Mutations in a minibinder against a globin domain-containing protein

The target was a globin domain-containing protein with this sequence: MARTKADRNGQENIMTPEQITLIQQSFSKVAPMSEQAAVLFYDRLFEVAPSVRAMFPEDMTEQRKKLMGMLAAVVGGLSNLETILPAASALAKRHVAYGAKAEHYPVVGATLLWTLEKGLGQAWTPELATAWTDAYGVLSGYMISEAYGAQAQAAE

The starting binder had this sequence: NWFESLSEEDRLIYIALVINFVEEIRENGEPSDEMFEIFRLVIFYLIPDISDEDMEEFQEEFIEFVRELARQ

In silico complex, binder last:
Amino acid sequence: MARTKADRNGQENIMTPEQITLIQQSFSKVAPMSEQAAVLFYDRLFEVAPSVRAMFPEDMTEQRKKLMGMLAAVVGGLSNLETILPAASALAKRHVAYGAKAEHYPVVGATLLWTLEKGLGQAWTPELATAWTDAYGVLSGYMISEAYGAQAQAAE
Amino acid sequence: NWFESLSEEDRLIYIALVINFVEEIRENGEPSDEMFEIFRLVIFYLIPDISDEDMEEFQEEFIEFVRELARQ
């Protein structure tokens, strides 16, 4: 209920009201140009990780919409992250069949942050970068755990 | 209907959208402008061929639906 107030372990809580506001406000600035942002994201992804291109269709129209729709769903659920976790789990498990590996998640994260920086320009701040990095870290950690199980988390 | 034609993953995405709008209304009385932009992108993903006119109508119906849910 009082999730936005300081709890007894707020250090790891990426769901602070301020961080959620920063992410949602920045996303709303990118959203009107979401097609352009998605083009930029995938062009960058295939540039920095050419090997993943084979996992995607030649026509990227649907993949660009899927990226922006899923990103929007995550951003909309930051106050109640548990509401998006079932979808995130399903997505992560389905991508295993496409050949996705845990090591791809940091590359995708870096590409996402780069894309947001380009799209936001002067509005991109270190504080905003930290907020997006933390949110992606929590989500990607969960997805990796769901797709690769206890082995990925226990990696010992 | 269109919801039943969705994949399991996409149904979960829509359900999450509903829940988060309901909670926004319960806490703040109305959805933020940012949440409406989020709505449009999610719906555009779920129903790719939706026209602008149909999107506006769907948004109005969606908001009425989630306001009713927010009451109980």
């Amino acid at each position: 209920m009082a999730r936005t107030k300081a709890d007894r372990n707020g250090q790891e809580n990426i769901m602070t009201p301020e961080q959620i506001t920063l992410i949602q406000q920045s996303f709303s600035k990118v959203a009107p140009m979401s097609e352009q942002a998605a083009v930029l994201f995938y062009d960058r992804l295939f540039e920095v990780a050419p090997s993943v291109r084979a996992m995607f269709p030649e026509d990227m129209t649907e993949q660009r919409k899927k990226l922006m729709g899923m990103l929007a769903a995550v951003v909309g659920g930051l106050s109640n992250l548990e509401t998006i976790l079932p979808a995130a789990s399903a997505l992560a498990k389905r991508h295993v069949a496409y050949g996705a590996k845990a090591e791809h998640y940091p590359v995708v994260g870096a590409t996402l942050l780069w894309t947001l920086e380009k799209g936001l320009g002067q509005a991109w701040t270190p504080e905003l970068a930290t907020a997006w990095t933390d949110a992606y870290g929590v989500l990607s950690g969960y997805m990796i755990s769901e797709a690769y199980g206890a082995q990925a988390q226990a990696a010992e | 209907n269109w919801f039943e034609s969705l994949s399991e993953e996409d149904r979960l995405i829509y359900i999450a959208l509903v829940i988060n709008f309901v909670e926004e209304i319960r806490e703040n009385g109305e959805p933020s402008d940012e949440m409406f932009e989020i709505f449009r992108l999610v719906i555009f993903y779920l129903i790719p061929d939706i026209s602008d006119e149909d999107m506006e109508e769907f948004q109005e119906e969606f908001i009425e639906f989630v306001r009713e849910l927010a009451r109980q």

All structures and binding effects described here were computed, not measured.

The first mutant changed binder aspartate 10 to glutamate, phenylalanine 44 to leucine and tyrosine 45 to alanine. Per the model, binding rose sharply, and this became the parent. Glu10, one carbon longer than aspartate, gained a salt bridge to target Lys66. Tyr45 had rested against target Lys66 and Gly69, which Ala45 only grazed, while Leu44 brushed target Lys65. Binder Pro48 and Asp49 now met target Glu62, the latter bringing like charges together. Removing the rings may have let the binder settle closer, but no mutation was tested separately.

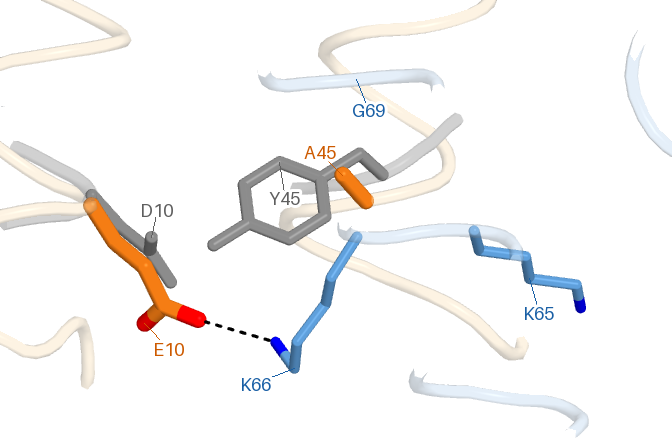
Tyrosine 45 to alanine and aspartate 10 to glutamate near target Lys65, Lys66 and Gly69, with old side chains gray, new ones orange and target residues blue. These views use one predicted model apiece and draw its polar contacts as dashes; the text counts only contacts that most of the models share.

In the mutant with leucine 12 to threonine, glutamate 34 to histidine and isoleucine 38 to threonine, the predicted interaction was greatly weakened, so the parent stayed. Thr12 kept target Pro86 and Ala87, and His34 traded target Ser28 for Gln24. Ile38 had covered target Phe27, Ala72, Val75 and Gly76, whereas Thr38 reached only Ala72. Uncovering that nonpolar patch may have contributed.

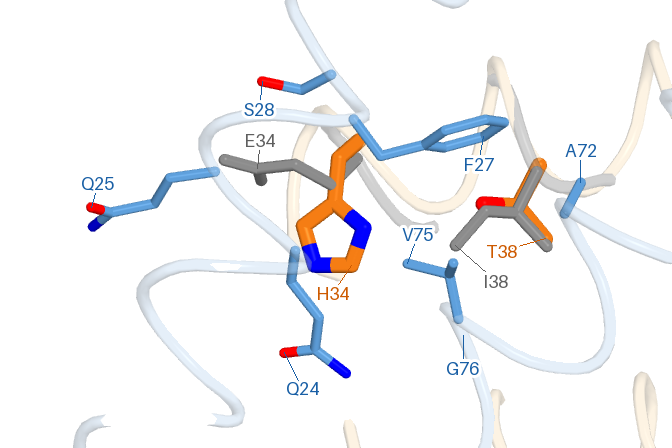
Isoleucine 38 to threonine and glutamate 34 to histidine, with target Gln24, Phe27, Ser28 and Ala72.

The likely effect of isoleucine 13 to leucine was that binding got neither stronger nor weaker, and the mutation was not kept. Both isomers lay against target Met70. Leucine also reached target Ala87, while binder Ile38 lost target Phe27.

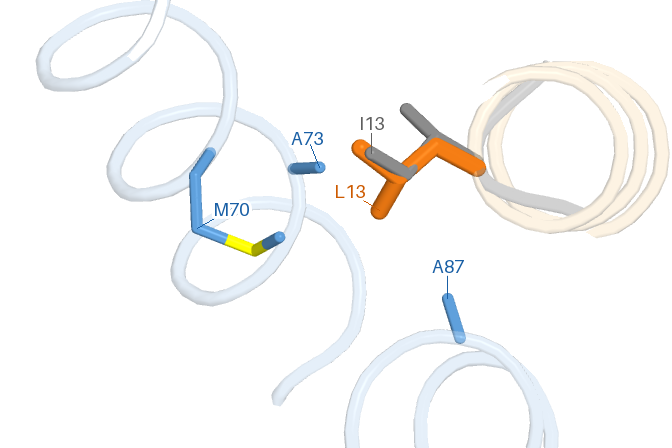
Isoleucine 13 to leucine, with target Met70, Ala73 and Ala87.

Following leucine 12 to tyrosine, leucine 41 to isoleucine and alanine 45 to aspartate, the modelled complex showed impaired binding. Tyr12 added target Ala90, Ile41 added target Met68, and Asp45 sat more firmly against target Lys65, Lys66 and Gly69. These added contacts did not explain the decline, and the mutant was dropped.

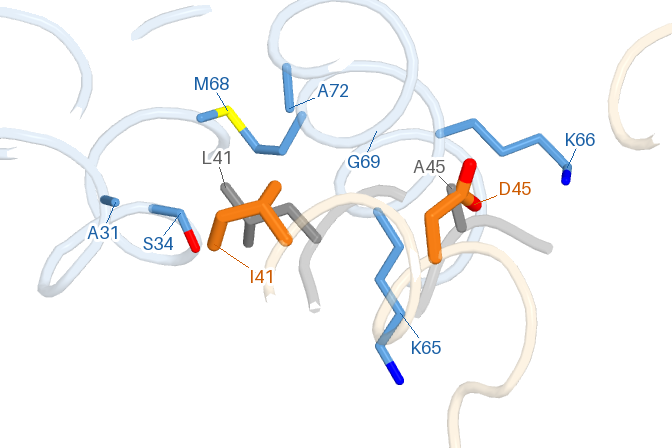
Leucine 41 to isoleucine and alanine 45 to aspartate, with target Lys65, Lys66, Met68 and Gly69.

After asparagine 20 to leucine, glutamate 34 to leucine and methionine 35 to glutamine, computed binding fell far below the parent's. The binder could not be placed reliably. Asn20 had hydrogen-bonded to target Asn80 and Thr83, which a leucine side chain cannot do. That loss was a plausible cause, though not separated from the changes to Glu34, beside target Ser28, and Met35, which had skimmed target Gly76.

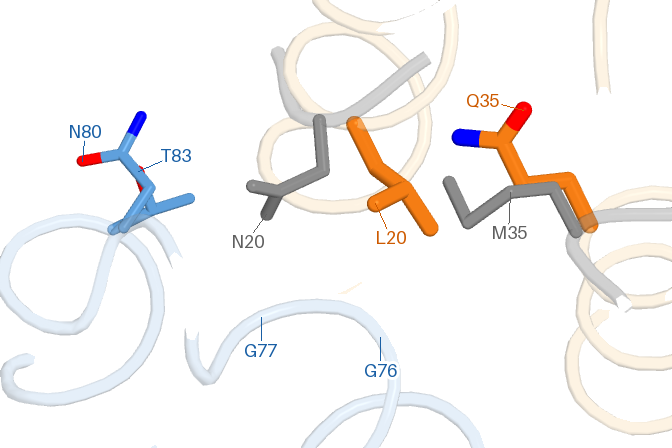
Asparagine 20 to leucine and methionine 35 to glutamine, with target Gly76, Asn80 and Thr83.

In the alanine 45 to glutamate mutant, the predicted interaction was much weakened. Glu45 pressed against target Lys66 and Gly69 and hydrogen-bonded to the backbone of target Met70, but binder Glu10 lost its salt bridge to Lys66. The longer side chain may have disturbed a pairing that alanine left room for.

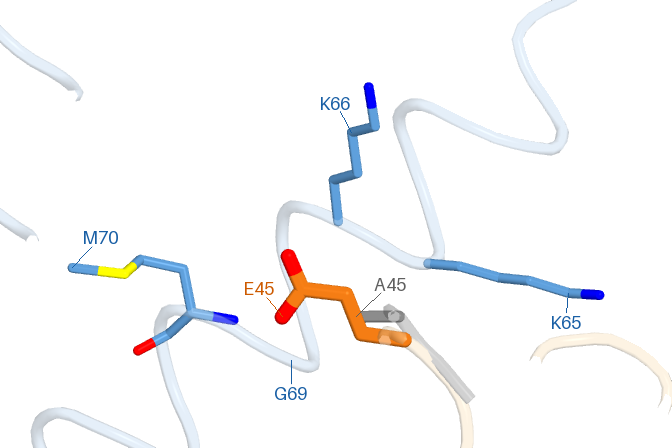
Alanine 45 to glutamate, with target Lys66, Gly69 and Met70.

The expected effect of proline 48 to histidine was little change in binding, and the parent was retained. In a binder loop, Pro48 had touched target Glu62 and made a backbone hydrogen bond to target Lys65. His48 kept the Glu62 contact and hydrogen-bonded there instead, apparently an even trade.

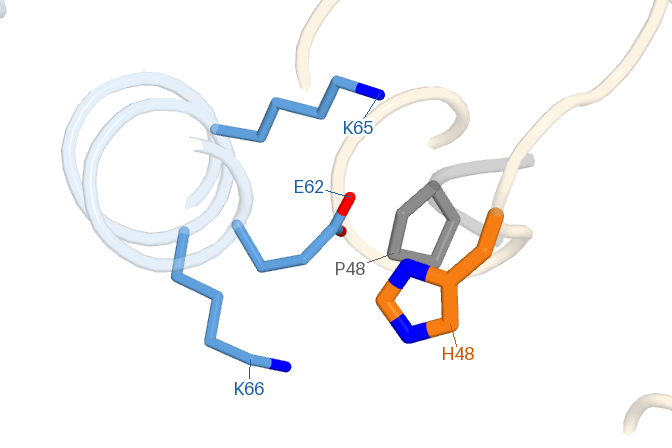
Proline 48 to histidine, with target Glu62, Lys65 and Lys66.

Following isoleucine 19 to serine, the modelled complex showed severely impaired binding. Ile19, on the binder's first helix, had leaned on target Thr83, and with serine no dependable arrangement emerged. A small polar side chain probably could not replace that nonpolar contact.

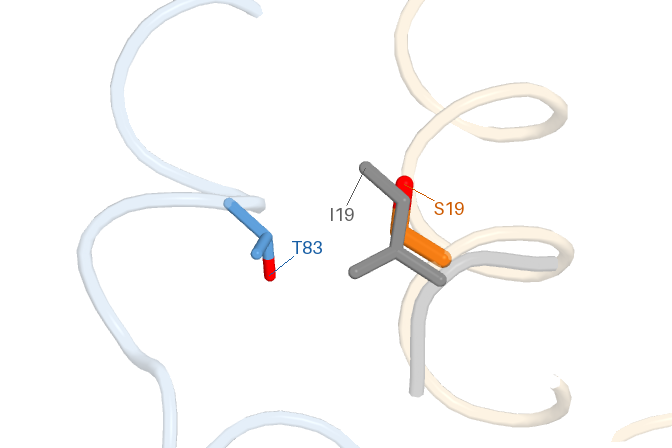
Isoleucine 19 to serine, with target Thr83.

Per the model, binding after glutamate 10 to phenylalanine dropped steeply. The salt bridge to target Lys66 disappeared, Phe10 found no lasting partner, and the binder shifted. This suggested that the charge pair helped hold the binder in position.

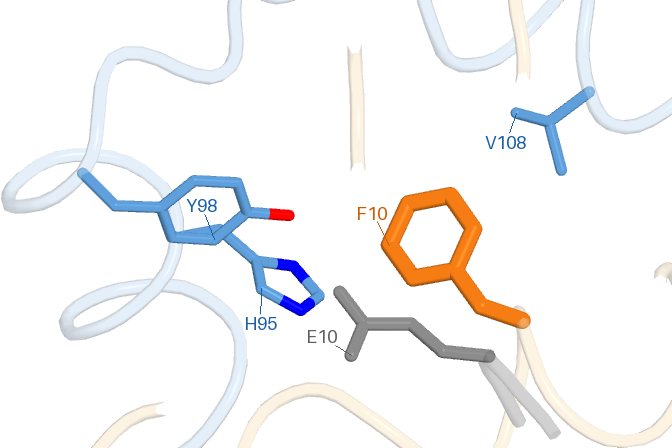
Glutamate 10 to phenylalanine, with the parent laid onto the new pose and target His95, Tyr98 and Val108 drawn.

In the leucine 12 to alanine mutant, the computed interaction was greatly weakened. Leu12 had sat against target Pro86 and Ala87, whereas the mutant docked differently, with Ala12 beside target Ser28. A methyl group was probably too small to anchor the first helix at its original site.

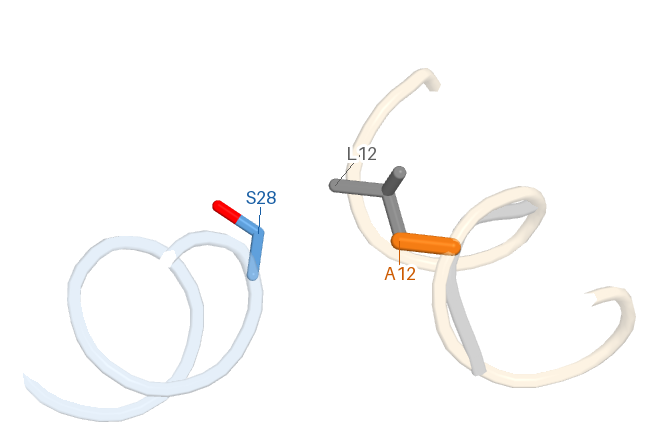
Leucine 12 to alanine, with the parent laid onto the new pose and target Ser28 drawn.

The predicted effect of asparagine 20 to serine, valine 42 to leucine and proline 48 to lysine was that binding got much weaker. The binder's placement became uncertain. Serine may have been too short for the hydrogen bonds to target Asn80 and Thr83, or leucine too large for valine's place against target Ala72 and Ala73. Losing proline could also have loosened the loop by target Glu62.

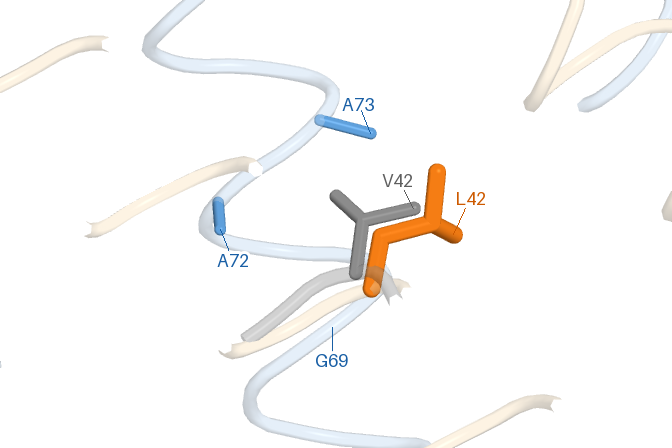
Valine 42 to leucine, laid onto the parent's pose, with target Gly69, Ala72 and Ala73.

Following glutamate 9 to phenylalanine, glutamate 34 to tyrosine and valine 42 to tyrosine, predicted binding was badly impaired. No trustworthy structure resulted, so the cause remained open. Phenylalanine could not reproduce the salt bridge from Glu9 to target Arg94, and Tyr42 may have crowded target Ala72 and Ala73.

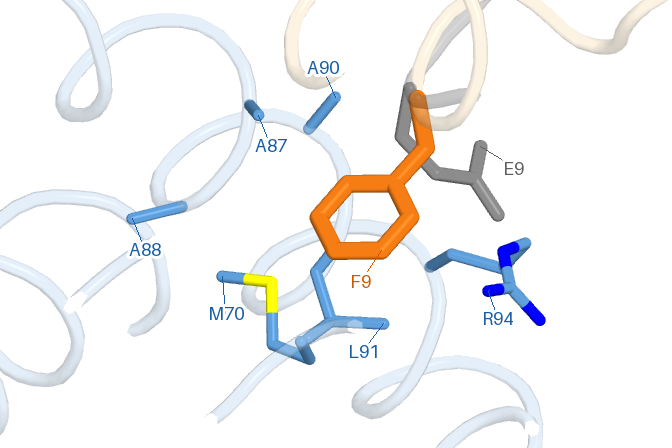
Glutamate 9 to phenylalanine, laid onto the parent's pose, with target Ala90, Leu91 and Arg94.

After leucine 44 to tryptophan, modelled binding moved sharply downward. Trp44 made fuller contact with target Lys65 than leucine had, but the salt bridge from binder Glu10 to target Lys66 was lost. As at position 45, extra bulk near these lysines seemed to cost more than it gained.

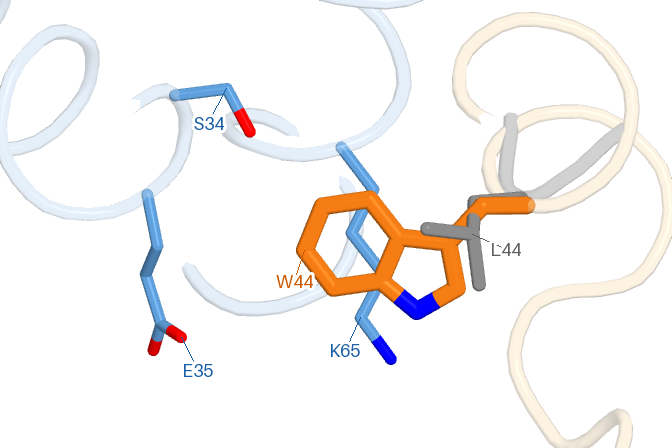
Leucine 44 to tryptophan, with target Ser34, Glu35 and Lys65.

In the leucine 41 to tyrosine mutant, the predicted interaction was far weaker. Leu41 had nestled among target Phe27, Ala31, Ser34 and Ala72. Tyr41 gained hydrogen bonds to Ser34 and the Ala31 backbone but lost Ala72. The new bonds apparently did not make up for a poorer fit in this mostly nonpolar site.

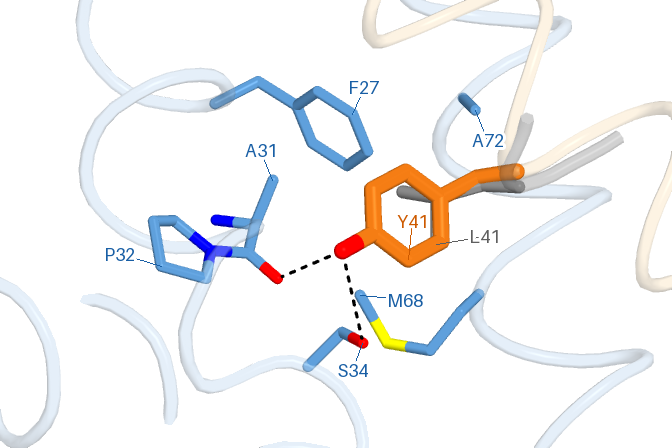
Leucine 41 to tyrosine, with target Phe27, Ala31, Ser34 and Ala72.

The expected effect of valine 42 to threonine was that binding got weaker. Val42 had fitted against target Ala72 and Ala73, while Thr42 only brushed them and target Gly69. The two side chains are similar in shape, so the likely problem was a hydroxyl facing nonpolar surface.

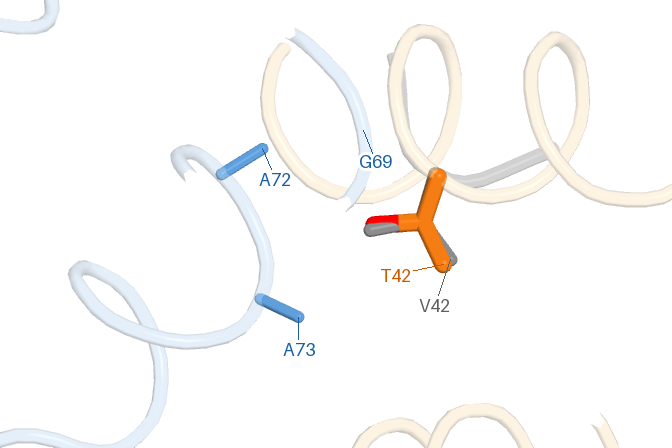
Valine 42 to threonine, with target Gly69, Ala72 and Ala73.

Following leucine 41 to arginine, the computed complex showed heavily impaired binding. It had no well-defined geometry. The site around target Phe27, Ala31 and Ala72 that held leucine presumably could not accommodate a long, charged side chain.

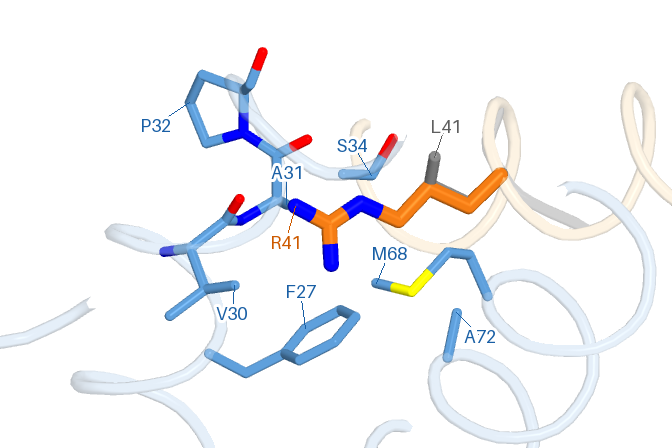
Leucine 41 to arginine, laid onto the parent's pose, with target Phe27, Ala31, Ser34 and Ala72.

Per the model, binding after alanine 16 to threonine fell a long way. Ala16 had lain against target Thr83 and Ile84, and the mutant could not be docked with any certainty. The gap there was probably too tight for a branched side chain.

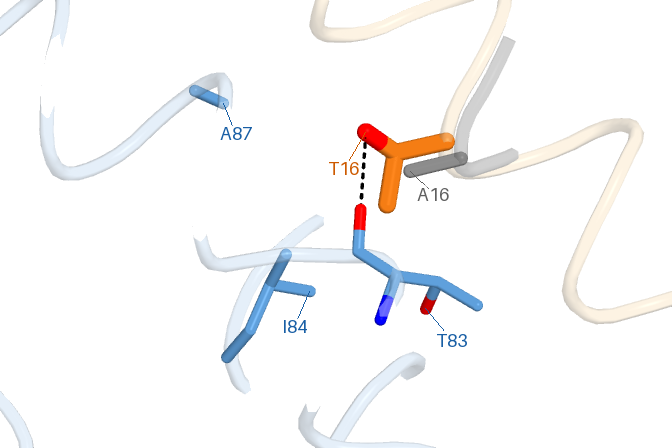
Alanine 16 to threonine, with target Thr83, Ile84 and Ala87.

In the mutant with leucine 12 to asparagine, isoleucine 19 to valine and isoleucine 38 to valine, the predicted interaction was greatly weakened. No convincing complex emerged. Each mutation removed nonpolar surface, opposite target Pro86, Thr83 and Val75 respectively, and the losses may have added up.

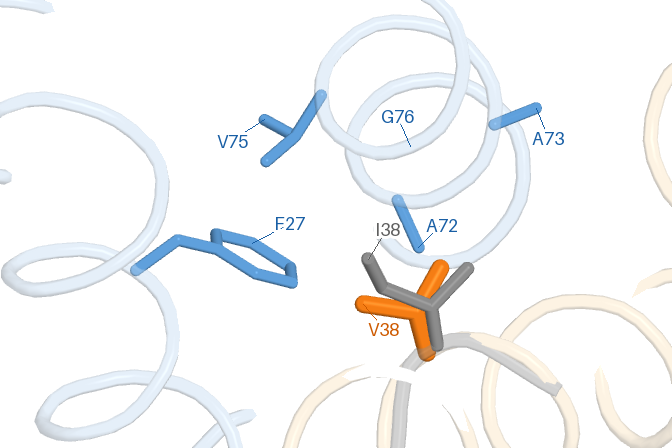
Isoleucine 38 to valine, laid onto the parent's pose, with target Phe27, Ala72, Val75 and Gly76.

The predicted effect of glutamate 34 to leucine alone was that binding got stronger, and the mutation was kept. Glu34 had touched only target Ser28, whereas Leu34 also reached target Gln24 and Phe27, although binder Ile38 lost Phe27. A nonpolar side chain probably suited that aromatic ring better than a carboxylate. The same mutation had appeared with changes at positions 20 and 35, which presumably masked its benefit.

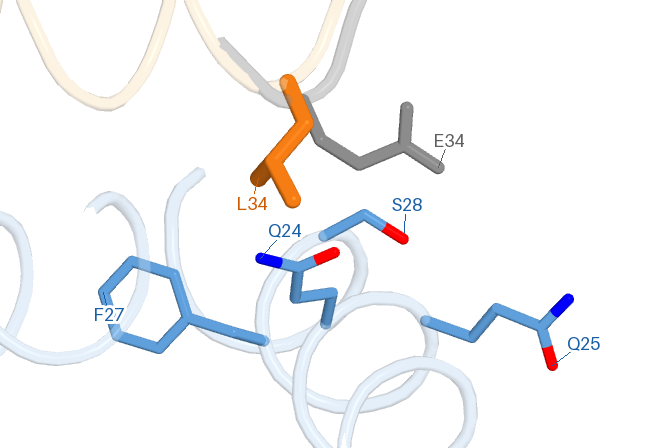
Glutamate 34 to leucine, with target Gln24, Phe27 and Ser28.

This mutant was the best design overall, predicted to bind far better than the start, with a confidently modelled interface. It carried aspartate 10 to glutamate, glutamate 34 to leucine, phenylalanine 44 to leucine and tyrosine 45 to alanine.

Its sequence was: NWFESLSEEERLIYIALVINFVEEIRENGEPSDLMFEIFRLVILALIPDISDEDMEEFQEEFIEFVRELARQ

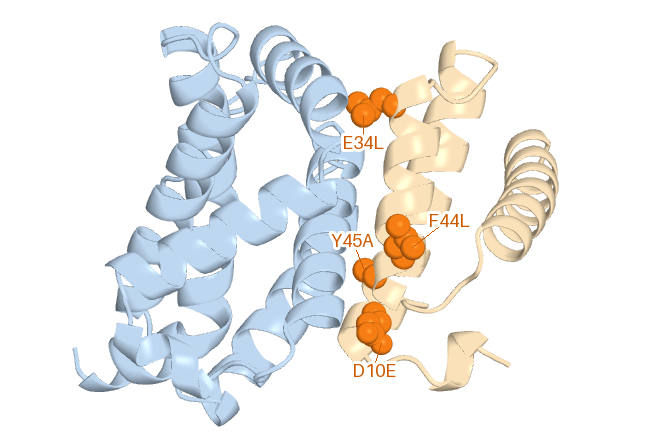
The whole final complex, with the target pale blue, the binder pale orange and side chains that differ from the start as orange spheres.

Against this target, the predictions favored closely fitted aliphatic side chains on two binder helices. On the first, these were Leu12 against target Pro86 and Ala87, isoleucine or leucine at 13 against target Met70, and a small Ala16 and larger Ile19 against target Thr83. On the second, they were Leu34 and Leu41 around target Phe27, and Ile38 and Val42 over target Ala72, Ala73 and Val75. Among polar contacts, they favored binder Glu10 paired with target Lys66. Binder Glu9 with target Arg94, and binder Asn20 with target Thr83, also seemed worth keeping, though both were changed only in combinations. Loop position 48 accepted proline or histidine.

The predictions disfavored added bulk at binder positions 16, 44 and 45, smaller side chains at 12 and 19, and polar or charged groups at 41 and 42. New contacts did not pay when they came at the expense of the salt bridge to target Lys66.